Biochemist: How does a helical minibinder grip a surface where greasy strand side chains lie beside loops full of charges and exposed backbone? That is the problem posed by this site on PRTRC system protein C from Methylophaga.

The target sequence: MSKIKTLTCIFRSGSVQMPDPDPSMKPEQVKELYSANHQHLANAVVEGPSTQGDYMVYEFVPAPVKTKG

The 93-residue starting binder: SAALIRSIRTVLNAIDWIVESARAHREVARLTRDLDAAGGSIRLLIRVLRGIRRLIRAAYRAETRASDRRVLQDVGERVESWIEDLEEELRAQ

Predicted structure:
């Protein structure tokens, strides 16, 4: 009998890995949810997805900060 | 199974994030509703997966970013594997 391999969604910010809180939520909604306890995420952008083994990974990365010069 | 259903939704969410056209987004929404309606029915899940496979193929042809094309290829292979596994399970009934 076949063993069906599954795929798990996770979110990452730097070295911090966060679980998928609700598969019906879009990645932007997940970022907004986690920004309540991770203030730097308020200005982050969503990058990805990427597949890493049995994981589907989205990264929350800092938005570029520009200095006029 | 619940794990497979979650995995299929994970694939649908990834496709939705990658695609840019309103038509593709509407197709993701339709397939998501079909997934919810399938429950645990093997026959209905296969039908949904075949629709996702078609959407992946169309998205792959339209997409130019290498990272997005890599993801579409990877999820396409996974969807094909799931279809084959479910078809085998259906024949065993």
């Amino acid at each position: 009998m076949s063993k069906i391999k599954t795929l798990t969604c996770i979110f990452r910010s730097g070295s911090v890995q966060m679980p998928d809180p609700d598969p019906s939520m879009k990645p932007e909604q997940v970022k907004e949810l986690y920004s309540a306890n991770h203030q730097h995420l308020a200005n982050a952008v969503v990058e990805g997805p990427s597949t890493q083994g049995d994981y589907m990974v989205y990264e929350f990365v800092p938005a570029p900060v520009k200095t006029k010069g | 199974s619940a794990a497979l259903i979650r995995s299929i939704r994970t694939v649908l969410n990834a496709i939705d994030w990658i695609v840019e056209s309103a038509r593709a987004h509407r197709e993701v929404a339709r397939l998501t509703r079909d997934l919810d309606a399938a429950g645990g029915s093997i026959r209905l899940l296969i039908r949904v997966l075949r629709g996702i496979r078609r959407l992946i193929r169309a998205a792959y042809r339209a997409e130019t970013r290498a990272s997005d094309r890599r993801v579409l290829q990877d999820v396409g292979e996974r969807v094909e594997s799931w279809i084959e596994d479910l078809e085998e399970e259906l024949r065993a009934q």

Structural biologist: It presents helices 1 and 4 to that surface. All the structures here, and the effect of every swap, are computed rather than measured. Each step is compared with the reference, the best design so far.

Biochemist: What do S7W, D85W and E88S do?

Structural biologist: Binder Ser7 sits against target Thr6 and Leu7, hydrogen-bonding to the Leu7 backbone. Binder Asp85 touches target Ile4, and Glu88 has no steady partner. Computed binding goes down. The binder docks differently, with Trp7 on target Pro49, Met56 and Tyr58, and Trp85 on target Lys26. The original arrangement may lack room for the added bulk.

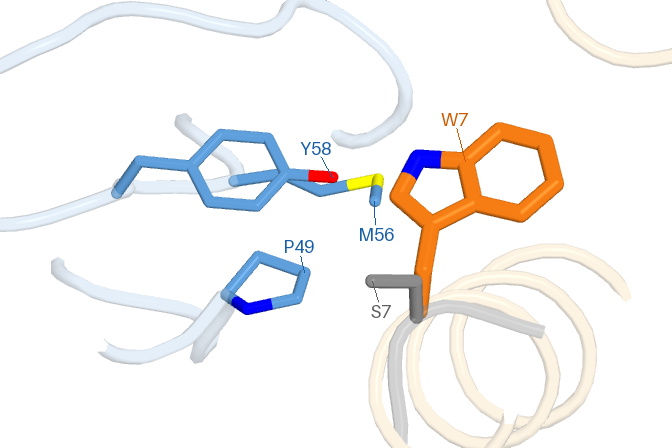
S7W near target Pro49, Met56 and Tyr58, with the old binder laid onto the new pose; old side chains are gray, new ones orange and target residues blue. Here and below, any dashes link polar atoms that lie close in one sampled model; only those that persist from model to model count as bonds in the text.

Biochemist: And S7Q alone?

Structural biologist: Replacing that same serine is computed to be strongly unfavorable. Gln7 keeps the backbone hydrogen bond, but neither it nor binder Trp82 packs against target Leu7. A short side chain probably lets the surfaces sit closer.

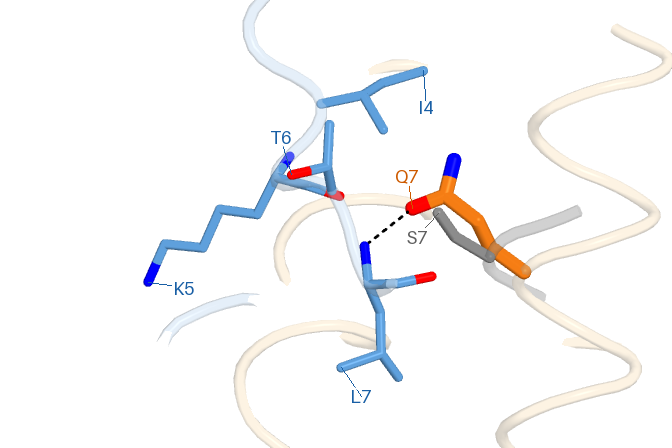
S7Q beside target Ile4, Lys5, Thr6 and Leu7.

Biochemist: What about D85F, where the aspartate touches target Ile4?

Structural biologist: Predicted affinity is about the same. Phe85 reaches target Met1 as well as Ile4, but covering a possibly mobile chain end may be worth little.

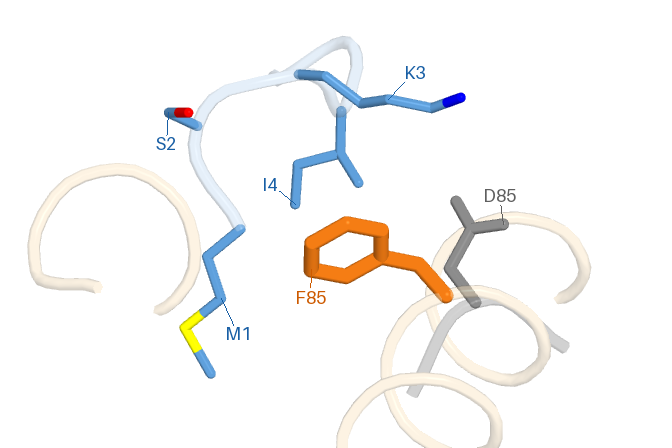
D85F with target Met1, Ser2, Lys3 and Ile4.

Biochemist: How do L4R and A14I fare?

Structural biologist: Binder Leu4 rests on target Ile4, while Ala14 meets target Pro49 and Met56, its backbone bonding to Tyr58. The pair underperforms in silico. Arg4 only grazes Ile4, Ile14 lies on target Cys9 and Met56, and binder Trp17 loses Pro49. Lost hydrophobic cover or crowding could each be responsible.

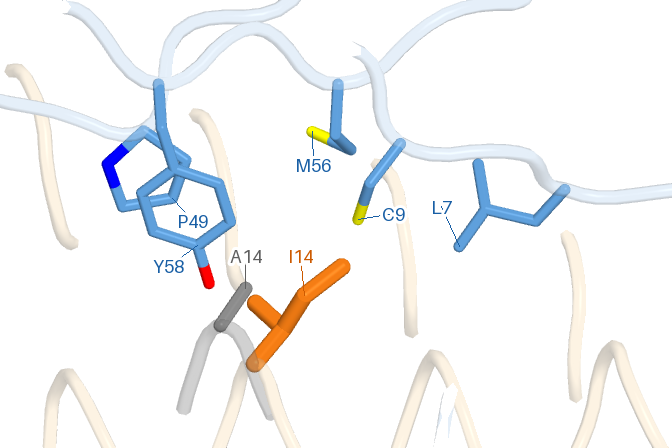
A14I among target Leu7, Cys9, Pro49, Met56 and Tyr58.

Biochemist: Take R9Y, V71Y and E89S.

Structural biologist: Binder Arg9 touches target Pro23, Val71 nestles against target Pro49, Ser50 and Met56, and Glu89 brushes target Ile4. Computed binding goes down sharply, and no reliable docking emerges. I suspect tyrosine overfills the valine's space, though the swaps aren't separated.

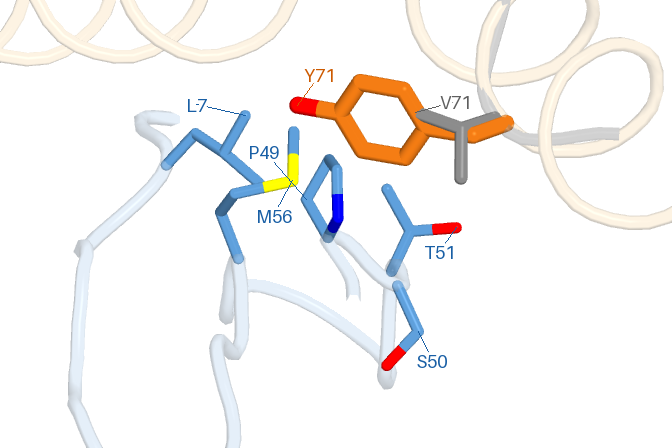
V71Y laid onto the earlier pose, with target Leu7, Pro49, Ser50, Thr51 and Met56.

Biochemist: What happens with D74L?

Structural biologist: Binder Asp74 touches and hydrogen-bonds to target Thr51. The swap is expected to hurt badly. Leucine keeps the touch but cannot make the bond, and binder Trp17 loses target Pro49. This spot seems to need a polar group.

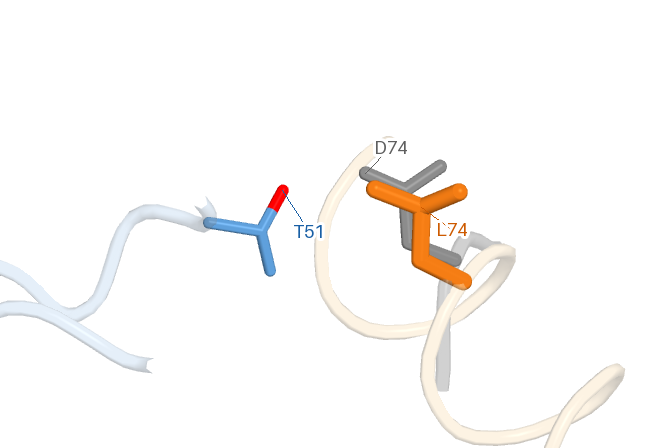
D74L next to target Thr51.

Biochemist: And R9Q with A92V?

Structural biologist: Binder Arg9 leans on target Pro23, and Ala92 has no lasting contact. Computed binding holds steady. Gln9 still meets Pro23, so the charge looks dispensable. The backbone bond from binder Ala14 to target Tyr58 disappears at no evident cost.

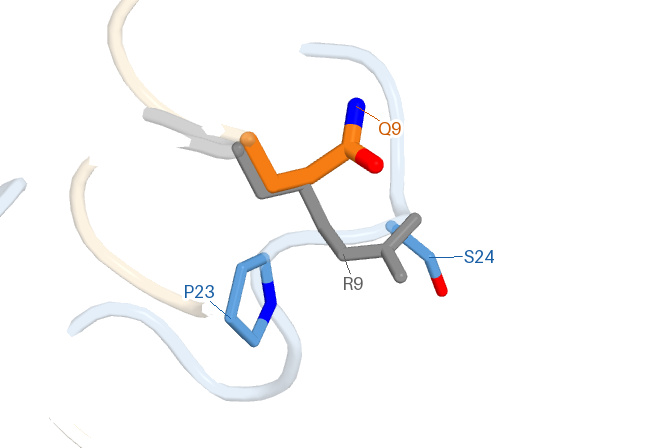
R9Q near target Pro23 and Ser24.

Biochemist: Suppose R9Y comes with R78K.

Structural biologist: Besides Arg9 on target Pro23, that alters binder Arg78, which bonds to the target's Thr6 backbone and forms a salt bridge with its Asp54. Predicted affinity hardly moves. Lys78 keeps the bridge and touches target Leu7, while Tyr9 covers Pro23 and Ser24. So Tyr9 is tolerable, strengthening my suspicion of V71Y.

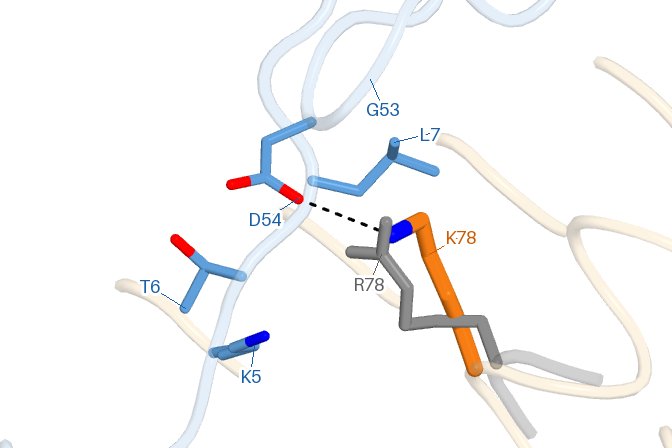
R78K with target Lys5, Thr6, Leu7, Gly53 and Asp54.

Biochemist: What does W17F do?

Structural biologist: Binder Trp17 lies among target Pro27, Glu28, Val46, Pro49 and Tyr58, and bonds to the Gly48 backbone. Computed binding goes up, making this the new reference. Phe17 gives up the bond but keeps those neighbors and packs against Gly48, and binder Asn13 gains a bond to the target's Met25 backbone. The smaller ring may settle more easily into this largely nonpolar patch.

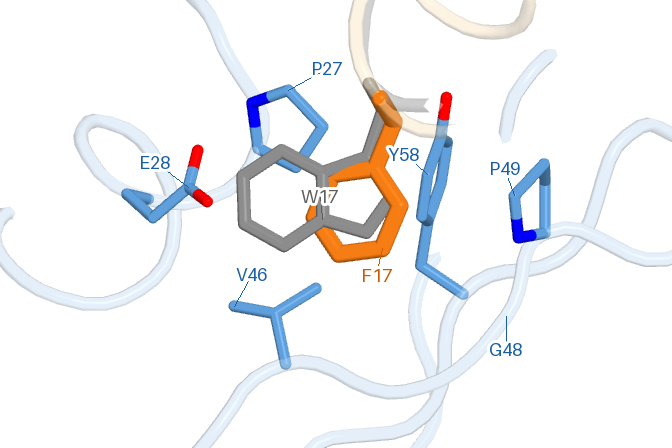
W17F among target Pro27, Glu28, Val46, Gly48, Pro49 and Tyr58.

Biochemist: Then D68Y and R78F?

Structural biologist: Binder Asp68 has no steady partner, and Arg78 has its polar links to target Thr6 and Asp54. The variant outperforms in silico, and both swaps carry forward. Tyr68 rests on target Gly48 and bonds to its backbone, while Phe78 covers target Lys5 and Leu7. Added packing plausibly outweighs the lost salt bridge, but neither swap can take the credit alone.

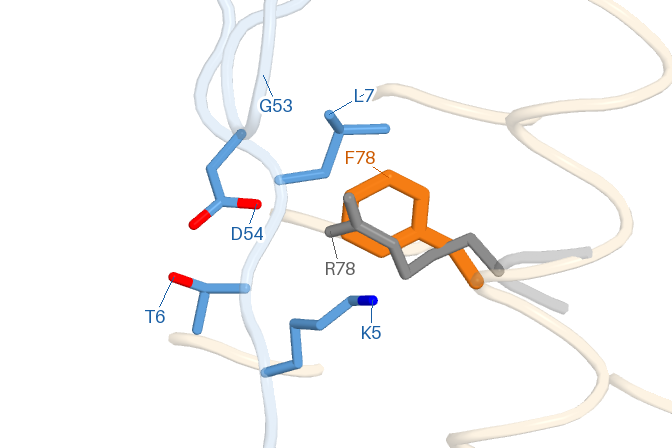
R78F beside target Lys5, Thr6, Leu7, Gly53 and Asp54.

Biochemist: What of A14R, F17I and F78M?

Structural biologist: Binder Ala14 sits on target Met56, Phe17 in the patch around target Pro49, and Phe78 on target Lys5 and Leu7. The combination is computed to be very unfavorable, with no dependable placement of the binder. Forcing a long, charged arginine into alanine's space is a plausible cause, but two rings also vanish.

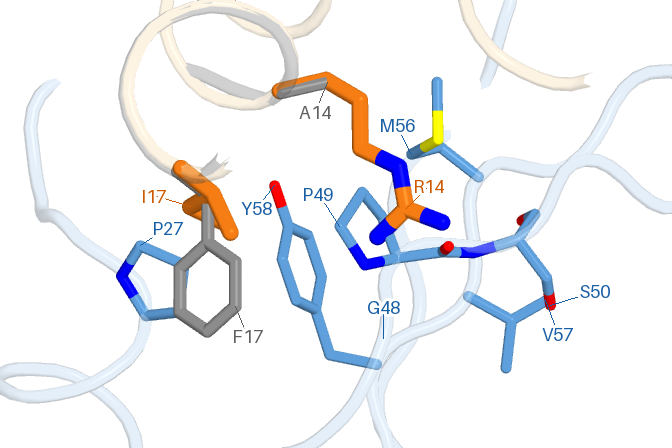
A14R and F17I laid onto the earlier pose, with target Pro27, Gly48, Pro49, Met56 and Tyr58.

Biochemist: How about T10I with D74R?

Structural biologist: Binder Thr10 contacts target Leu7, Cys9 and Met56, and Asp74 bonds to target Thr51. Predicted affinity is essentially unchanged. Ile10 adds target Thr8. Arg74 still touches Thr51, bonds to the target's Gly53 backbone and pairs with its Asp54. Unlike leucine, it finds polar partners, which may be why it is tolerated.

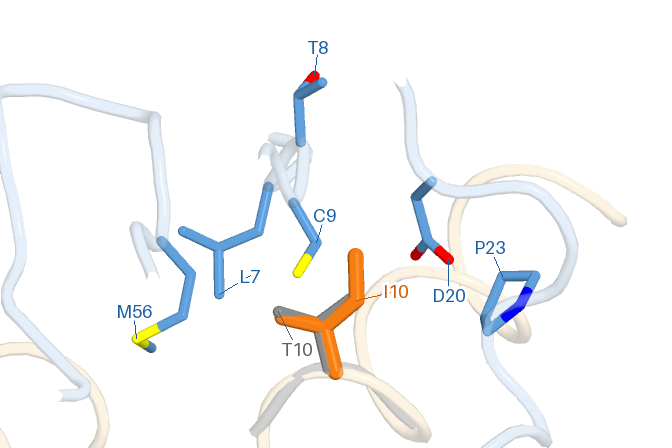
T10I with target Leu7, Thr8, Cys9, Asp20, Pro23 and Met56.

Biochemist: And T10I with N13Q and F17A?

Structural biologist: Thr10 is as before, binder Asn13 bonds to the target's Pro23 backbone, and Phe17 fills its patch. Computed binding stays level. Ala17 only skims target Pro49 and Tyr58, but Ile10 adds Thr8, and Gln13 bonds to the target's Met25 backbone and lies along Lys26 and Pro27. Those gains may offset the missing ring, which evidently isn't indispensable.

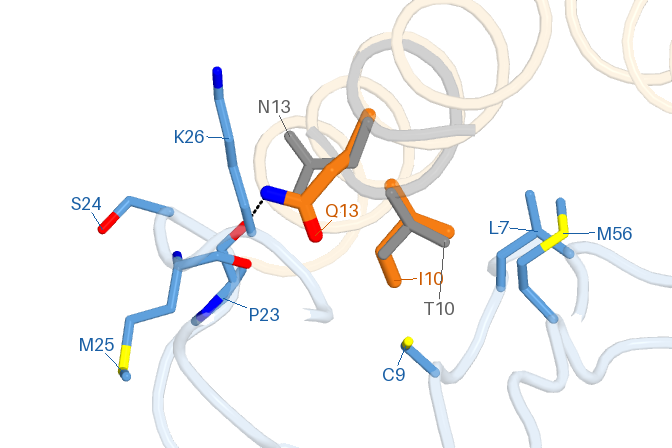
T10I and N13Q near target Leu7, Cys9, Pro23, Met25, Lys26 and Met56.

Biochemist: What comes of V71K, F78M and L86I?

Structural biologist: Binder Val71 contacts target Pro49, Ser50 and Met56, Phe78 covers target Lys5 and Leu7, and Leu86 grazes target Ile4. Predicted affinity is much lower. Lys71 bonds to Pro49 and Ser50 but leaves Met56, Met78 loses Lys5, and binder Tyr68 comes off target Gly48. The new hydrogen bonds apparently don't repay the lost packing.

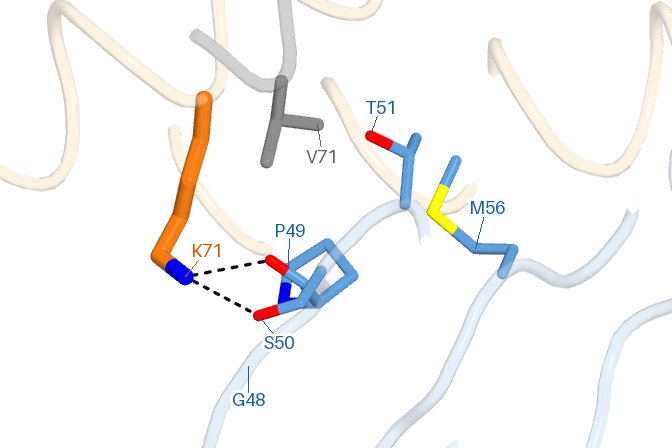
V71K with target Gly48, Pro49, Ser50, Thr51 and Met56.

Biochemist: Consider R9D, V71L and D74E.

Structural biologist: Binder Arg9 now touches target Pro23 and Ser24, while Val71 and Asp74 have their usual partners. The effect is computed to be neutral. Asp9 keeps Pro23, Leu71 keeps all the valine's neighbors, and Glu74 still bonds to target Thr51. Preserving the chemistry at 71 and 74 seems sufficient.

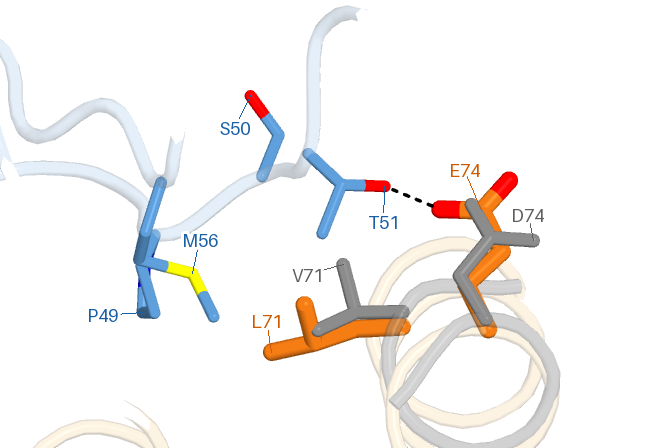
V71L and D74E beside target Pro49, Ser50, Thr51 and Met56.

Biochemist: What about T10I, N13R and S81E?

Structural biologist: Binder Thr10 sits on target Leu7, Cys9 and Met56, Asn13 bonds to the target's Pro23 backbone, and Ser81 has no steady contact. Together the swaps are expected to help, and they enter the reference. Arg13 forms a salt bridge with target Asp20, bonds to the Asp22 and Met25 backbones, and lies against Pro23 and Pro27. Ile10 adds target Thr8, Glu81 grazes target Lys5, and binder Asp16 loses its bridge to target Lys26. Since both earlier Ile10 variants only tied, arginine in this acidic loop is the likeliest contributor, though it isn't isolated.

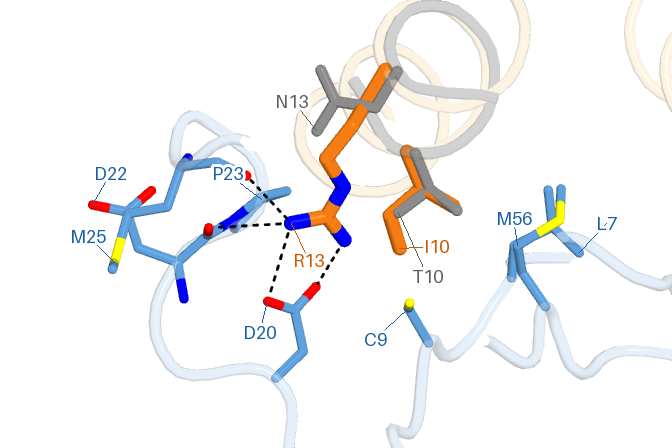
N13R and T10I with target Leu7, Cys9, Asp20, Asp22, Pro23, Met25 and Met56.

Biochemist: And Y68H, F78L and E81D?

Structural biologist: Binder Tyr68 holds target Gly48, Phe78 touches target Lys5, Leu7 and Asp54, and Glu81 brushes Lys5. The variant matches the reference in silico. His68 keeps the backbone bond, Leu78 keeps Lys5 and Leu7, and Asp81 has no steady contact. The full-sized rings thus seem optional.

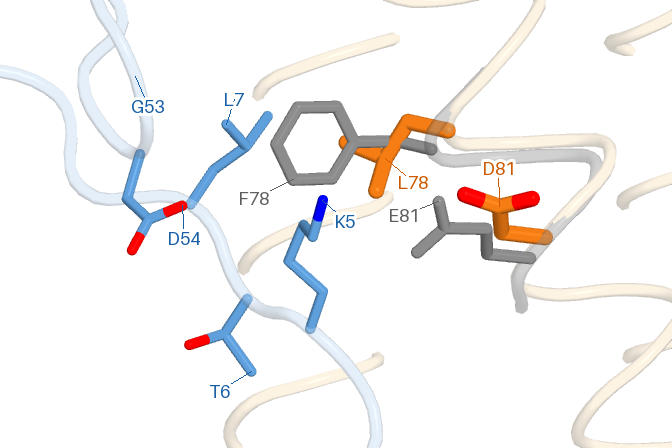
F78L and E81D near target Lys5, Thr6, Leu7, Gly53 and Asp54.

Biochemist: What do R13M, I18W and F78L give?

Structural biologist: Binder Arg13 grips the target's Asp20 loop, Ile18 touches target Pro49, and Phe78 is as before. Computed binding goes down steeply. Met13 lies along target Ser24, Met25 and Lys26 without polar bonds. Trp18 stays on Pro49, but binder Val71 loses that proline and Tyr68 loses target Gly48. Leu78 was just tolerated, so I suspect the missing arginine, tryptophan crowding, or both.

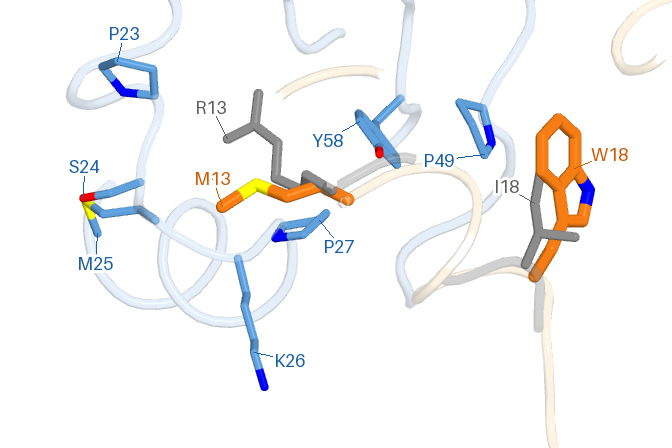
R13M and I18W with target Pro23, Ser24, Met25, Lys26, Pro27, Pro49 and Tyr58.

Biochemist: Which design comes out best overall?

Structural biologist: The one carrying T10I, N13R, W17F, D68Y, R78F and S81E. Its predicted affinity is far higher than the start's, and its interface is modelled with confidence.

Its sequence: SAALIRSIRIVLRAIDFIVESARAHREVARLTRDLDAAGGSIRLLIRVLRGIRRLIRAAYRAETRASYRRVLQDVGEFVEEWIEDLEEELRAQ

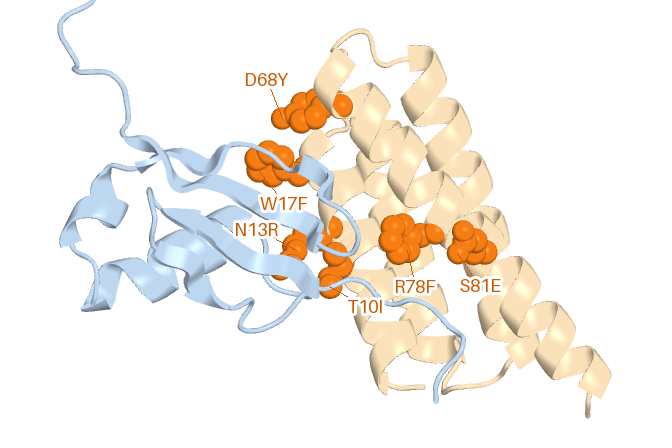
The final complex, with the target pale blue, the binder pale orange and the side chains that differ from the start as orange spheres.

Biochemist: So what does this target want from a binder?

Structural biologist: The predictions favor snug nonpolar packing bordered by polar anchors. On binder helix 1, that means a small serine at 7 for the target's Leu7 backbone, isoleucine or threonine at 10 and alanine at 14 over target Met56, arginine at 13 for the Asp20 loop, and phenylalanine over tryptophan at 17.

On binder helix 4, they favor tyrosine or histidine at 68 for target Gly48, valine or leucine at 71 against target Pro49 and Met56, a polar side chain at 74 near target Thr51, and phenylalanine or leucine at 78 over target Leu7. Binder position 9 tolerates variety.

Avoid lengthening binder residue 7 or putting leucine at 74, each computed to be costly alone. Bulk at 14 or 18, tyrosine or lysine at 71, and methionine at 13 or 78 also look risky, though that evidence comes only from combined swaps.